Editing a nanobody against adenylyl-sulfate kinase

The target is an adenylyl-sulfate kinase from Hyphomicrobiales, an enzyme of sulfate metabolism, and the sequence used here may be just one domain of the protein. The binding site lies along a helix near its C-terminus, together with the end of an earlier helix and the adjoining loop. The binder is a 113-residue nanobody, numbered sequentially along its chain rather than by an antibody scheme.

Target sequence: MKVLIMGLPNSGKTFLAKKIAEILKVPNINADALRQMCNDWEFSEAGRERQSERMAMIANYENQRNDYVICDFVCPTRKTREIFKAGFVIWMDTSRPCKYPDTIKIFENPKKFDYRVTAFDDADVEKIIIKLLERKNTKIRKS

Starting nanobody: QVQLQESGGGLVQPGGSLRLSCAASGTISDDMTMGWYRQAPGKERELVASILPGNYKLYAESVEGRFTISRDNVKNTLYLQMNSLKPEDTAMYYCRDNRRDSWGQGTQVTVSS

Predicted structure:
Amino acid sequence: MKVLIMGLPNSGKTFLAKKIAEILKVPNINADALRQMCNDWEFSEAGRERQSERMAMIANYENQRNDYVICDFVCPTRKTREIFKAGFVIWMDTSRPCKYPDTIKIFENPKKFDYRVTAFDDADVEKIIIKLLERKNTKIRKS
Amino acid sequence: QVQLQESGGGLVQPGGSLRLSCAASGTISDDMTMGWYRQAPGKERELVASILPGNYKLYAESVEGRFTISRDNVKNTLYLQMNSLKPEDTAMYYCRDNRRDSWGQGTQVTVSS
């Protein structure tokens, strides 16, 4: 299952992603780390779509041998989310300050999500993991 | 793959205790995710408790402080200790091996005066 943690910059995405991945013992994919690896800091519509495509490719690769893959990126538009094709969507809808007016302007609140965080606290980590474990997983590992 | 057999269900009065057991036909280990789920009539199956890699334990809010999950890797058995039982705990209880995506057939727990 590809797990998307999306929201504005500085919403707490990276902190939540690290906590969940540590507890589940699964991969955590960070979008800024991927931009650094690819040396691609283009924030145009095309640049955002390329980033979502790269995130999807790596997440699909890791999902072949992991039941969950935690993916941490802004994913600001419906189009970028359609490209990624998450199995579970966590929306970081916190009131934390965002310094990036251009990102705020283009950001489209998700209409479809599985969990919304408005005031992040430690209890959200375990509640999210419970929801992940309750989610029907159609992928079967045979070994 | 692996067969799971639950036992220890039954009829109990409110405030009573039960211990559920889940015997696995294969090896279980501390790097596996296993859990107890329950389903009441007309409701969806819900997670009750899970034991994650490194013996990290999770509980549904409704059972936290009353239920305890544990496993014995020598006996290949998962346990659920249920204390201070309430009528709303009445359900069919299922054991799951998340690694192998295996389920038991369930054991009925009924809490009634």

All structures here are predictions, and every outcome is calculated from their interfaces rather than measured. Each variant is built from the best design so far, the parent sequence, and compared with it.

At the start, the nanobody's CDR2 rests P53 against target K25 and L58 against E126 and I129, while Y56 lies against I23 and E126 and hydrogen-bonds to the latter. From the framework, L47 contacts target I130, L133 and E134, with a backbone hydrogen bond to E134. Framework Y37 and CDR3 R96 both hydrogen-bond to the backbone of target L133.

The first variant carries N55D in CDR2, and predicted affinity is essentially unchanged. Neither the asparagine nor the aspartate holds a steady contact with the target, so the new charge has no obvious partner. Elsewhere, binder D101 forms a salt bridge with target R141, without apparent benefit. The edit is not kept.

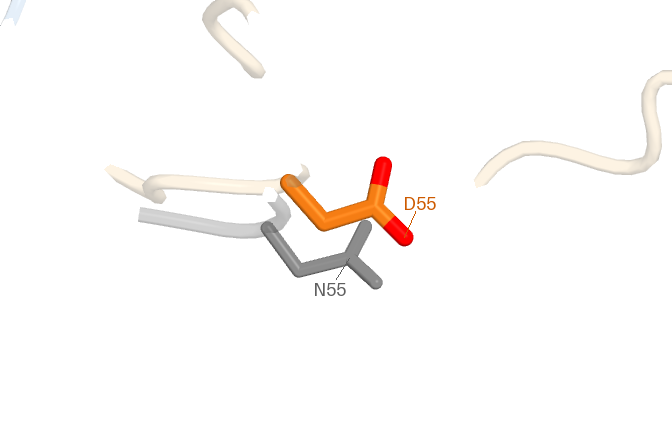
N55D is shown with no target residue near enough to draw; in the close-ups, the old side chain is gray, the new one orange and target residues blue. The close-ups each come from a single predicted structure, whose polar contacts are dashed; the discussion ignores those that don't recur across predictions.

Combining L58Q in CDR2 with R99K in CDR3 gives a far poorer predicted binder. The complex can no longer be modelled with confidence, so there are no new contacts to read. In the parent sequence, R99 has no stable partner, whereas L58 lies against target E126 and I129. Putting a polar amide in place of that leucine is the likelier cause, though this pair cannot separate the edits.

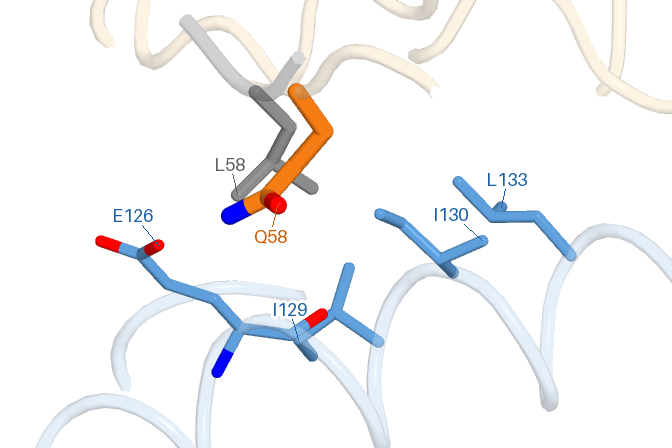
L58Q is shown with target E126, I129, I130 and L133.

With M32N in CDR1, the nanobody performs about as well as the parent sequence in silico. Position 32 stays out of steady contact as either methionine or asparagine, which may be why so different a side chain is tolerated. Binder L52 picks up a contact with target L24, but the parent sequence stands.

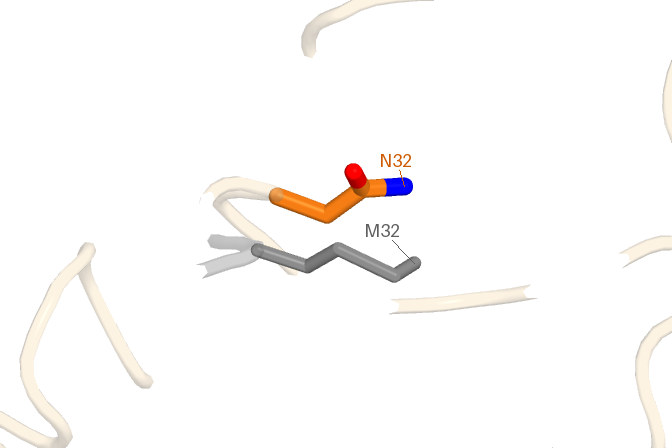
M32N is shown with no target residue in drawing range.

The next variant pairs T33F in CDR1 with P53I in CDR2, and predicted affinity is much lower. T33 originally just grazes target L133 and P53 sits against K25, while the variant has no reliable placement. A phenyl ring may be too bulky at 33, or the loop may need the backbone restraint of proline at 53. Either edit, or both, could be responsible.

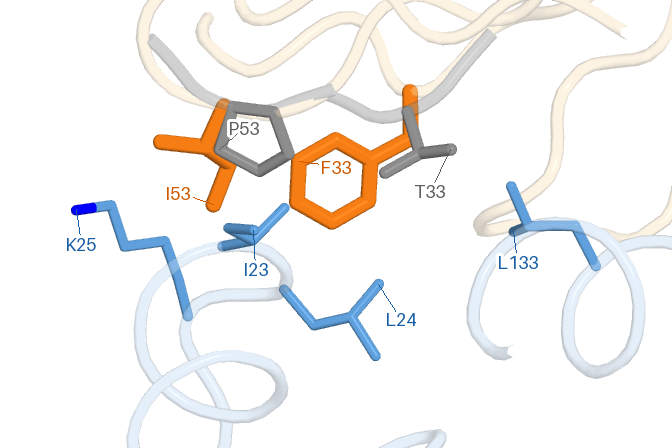
P53I and T33F are laid onto the parent's pose, with target I23, L24, K25 and L133.

K57T in CDR2, together with N98D in CDR3, makes a better predicted binder. K57 has no steady contact, and the threonine only brushes target E126. More happens at 98, where the asparagine skims target D67 and L133 but the aspartate hydrogen-bonds to N137, whose amide is a natural donor for a carboxylate. Binder Y37 and R96 give up their bonds to the L133 backbone, and Y37 now hydrogen-bonds to N137 and nestles against N137 and T138. This rearrangement suggests a role for D98, although the pair alone cannot establish it. Both edits enter the parent sequence.

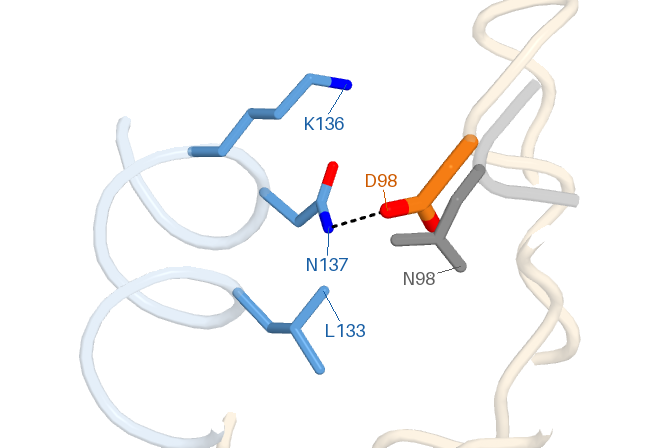
N98D is shown with target L133, K136 and N137.

L58K, made alone in CDR2, underperforms badly in silico. In the current parent sequence, L58 lies against target E126, I129 and I130, and with lysine there the binding mode becomes uncertain. One might expect lysine to pair with E126, but the two isoleucines make this a largely nonpolar patch, where covering a charged group is probably costly.

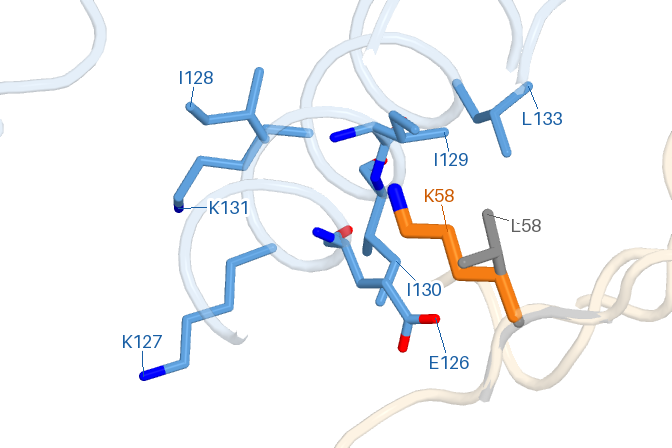
L58K is laid onto the parent's pose, with target residues including E126, I129, I130 and L133.

D98N restores the original CDR3 residue while keeping T57, and predicted affinity is lower. Position 98 loses its hydrogen bond to target N137 and returns to glancing contact with D67 and L133. Binder Y37 leaves N137 and T138, and both Y37 and R96 bond to the L133 backbone again. This isolates the aspartate's contribution: the arrangement around N137 comes and goes with it. D98 stays.

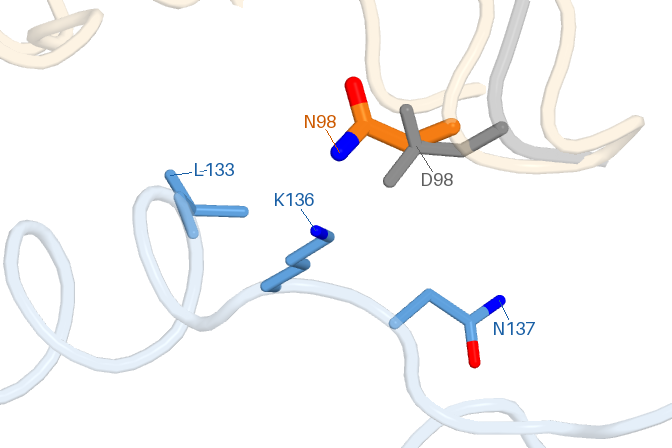
D98N is shown with target L133, K136 and N137.

A variant with L58H in CDR2 and D101S in CDR3 is a much poorer predicted binder, and its position on the target is unresolved. The edits remove both the leucine lying against target E126, I129 and I130 and the aspartate paired with R141. A flat, polar imidazole seems a poor match for the isoleucines, in keeping with the lysine result, but the serine's share of the loss is unknown.

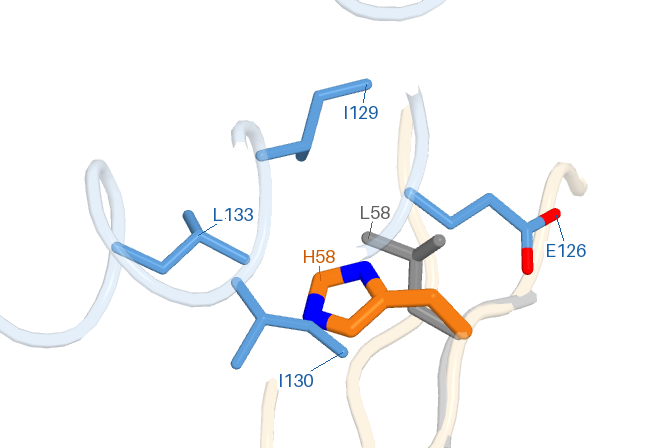
L58H is laid onto the parent's pose, with target E126, I129, I130 and L133.

Predicted affinity is also far lower with T33V in CDR1 and Y56E in CDR2. Valine grazes target L133 just as threonine does. Glutamate, however, loses the tyrosine's packing and hydrogen bond at E126 and keeps only a faint contact with I23. It also brings a negative charge toward an acidic residue, so Y56E is the more plausible cause. Binder D98 gains a salt bridge and a backbone hydrogen bond with target K136, but also comes close to the like-charged D67.

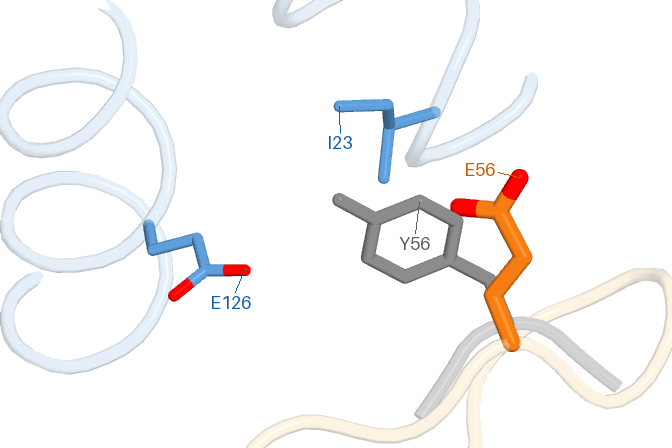
Y56E is shown with target I23 and E126.

On its own, L58N in CDR2 gives a far poorer predicted binder. The leucine's contacts with target E126, I129 and I130 give way to a complex too uncertain to interpret. Asparagine is uncharged and close to leucine in size and branching, so the inference is that this position needs a hydrophobic surface and that shape alone will not do.

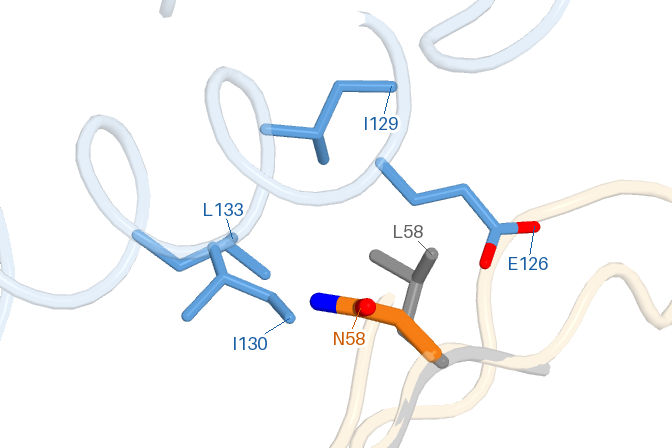
L58N is laid onto the parent's pose, with target E126, I129, I130 and L133.

D98P in CDR3 underperforms by a wide margin in silico, with no dependable docking arrangement. Proline cannot reproduce the aspartate's side-chain hydrogen bond to target N137. Since asparagine also loses that bond at a smaller predicted cost, proline probably does additional harm by restricting the loop's backbone.

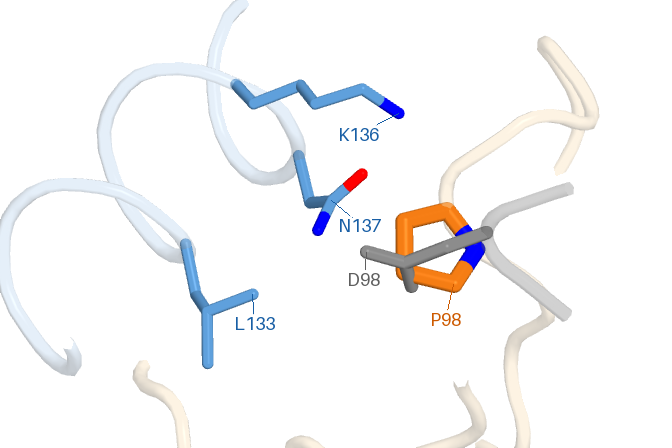
D98P is laid onto the parent's pose, with target L133, K136 and N137.

When CDR2 carries Y56I alone, predicted affinity is much lower. Isoleucine still sits against target I23, but the tyrosine's packing and hydrogen bond at E126 both disappear. A new salt bridge between binder D98 and target K136 does not make up the difference. Hydrophobic contact with I23 appears insufficient, as tyrosine also has the reach and the hydroxyl to engage the glutamate.

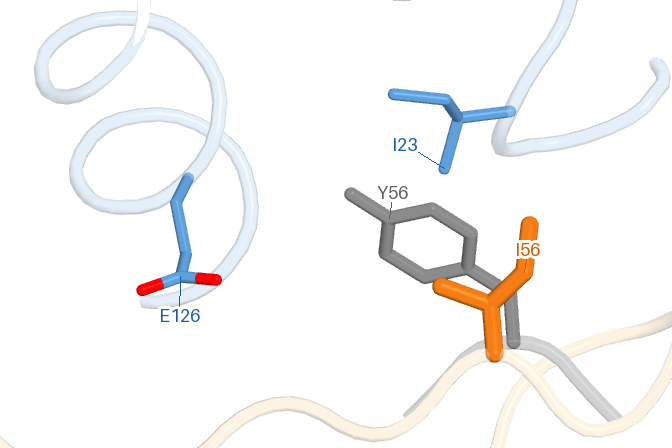
Y56I is shown with target I23 and E126.

The CDR2 edit T57S leaves predicted affinity about where it was. Threonine's light touch on target E126 is lost, and serine has no consistent contact. The methyl group seems to matter little, which fits a position at the margin of the interface. The parent sequence retains T57.

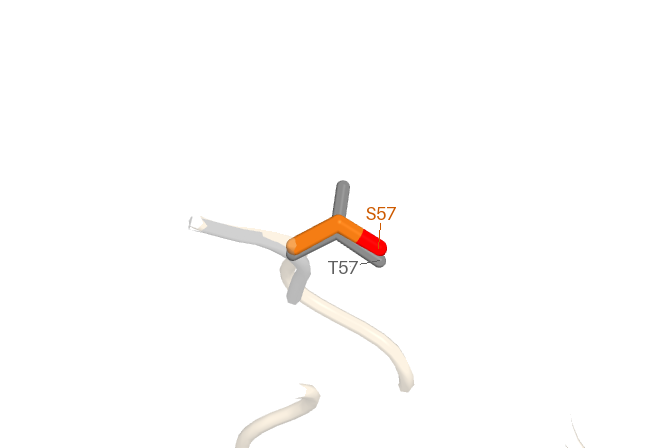
T57S is shown with no target residue close enough to include.

D101Q in CDR3 outperforms the parent sequence in silico. The aspartate's salt bridge with target R141 disappears, and glutamine only brushes K136. At the same time, binder R96 is no longer close to target K136, which separates two positive charges. That relief may outweigh the lost salt bridge, since exposed ion pairs often contribute little, though the contacts do not settle the cause. Q101 joins T57 and D98 in the parent sequence.

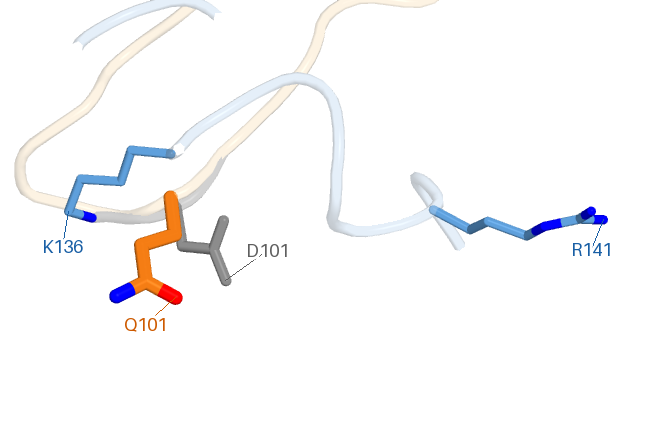
D101Q is shown with target K136 and R141.

Introducing S50D in CDR2 produces a much poorer predicted binder. Serine makes only slight contact with target L133, yet with aspartate the nanobody cannot be placed reliably. A larger, charged group beside that leucine would probably shed water without gaining a partner. Even a lightly contacting position can restrict what fits there.

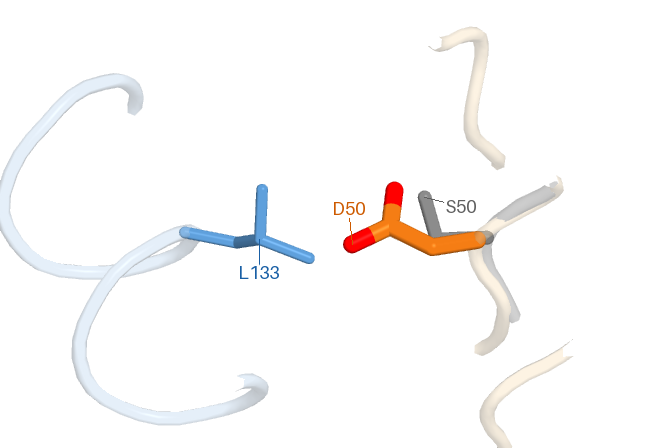
S50D is laid onto the parent's pose, with target L133.

With Y56Q in CDR2 and S102A at the end of CDR3, predicted affinity is lower. Position 102 has no steady contact before or after, so suspicion falls on 56, where glutamine stays against target I23 but loses both the packing and the hydrogen bond at E126. The drop is milder than with isoleucine or glutamate. The contacts do not explain why, and the accompanying edits and parent sequences differ.

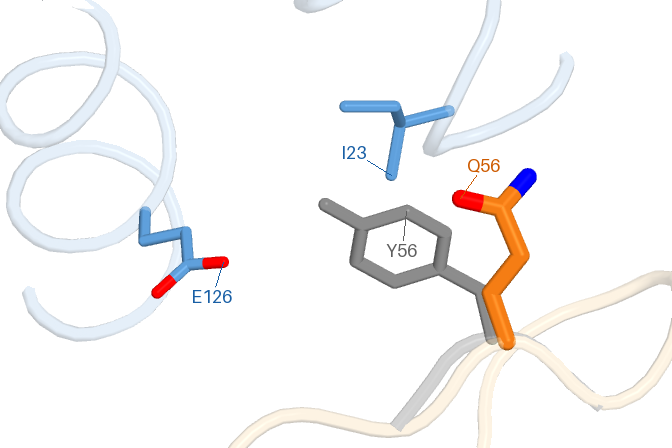
Y56Q is shown with target I23 and E126.

Y59K in CDR2 and S102R in CDR3 together perform on a par with the parent sequence in silico. Lysine skims target I130 much as tyrosine does, and position 102 remains without a stable partner. Both sites seem peripheral enough to take a positive charge, but neither edit is kept.

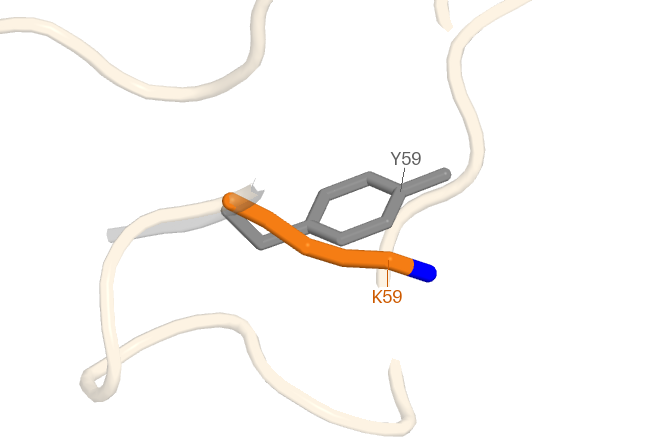
Y59K is shown with no target residue near enough to appear.

The best design overall carries K57T, N98D and D101Q. It is a far better predicted binder than the starting nanobody, and its interface is modelled with confidence.

Final nanobody: QVQLQESGGGLVQPGGSLRLSCAASGTISDDMTMGWYRQAPGKERELVASILPGNYTLYAESVEGRFTISRDNVKNTLYLQMNSLKPEDTAMYYCRDDRRQSWGQGTQVTVSS

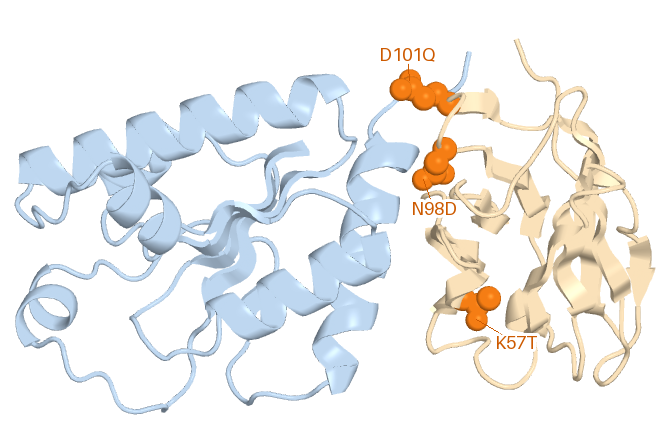
The whole final complex is shown with the target pale blue, the binder pale orange and the side chains that differ from the start as orange spheres.

The predictions favor a binder that covers the nonpolar face of the target's C-terminal helix and makes polar contacts at either end. Binder L47 lies against target I130, L133 and E134, L52 against L133, and P53 against K25, although none of these is tested alone. Position 58, against target E126 and I129, favors leucine over every polar or charged replacement tried. Position 56 favors tyrosine, which reaches both I23 and E126 and hydrogen-bonds to the glutamate.

At the other end, target N137 takes hydrogen bonds from binder Y37, R96 and D98, with W103 resting against it. Here the predictions favor aspartate at 98, and glutamine over aspartate at 101 despite the lost salt bridge. Binder positions 32, 55, 57, 59 and 102 appear more tolerant. The changes to avoid are polarity at 58, loss of the E126 contact at 56, aspartate at 50, asparagine or proline at 98, and the combination of T33F with P53I.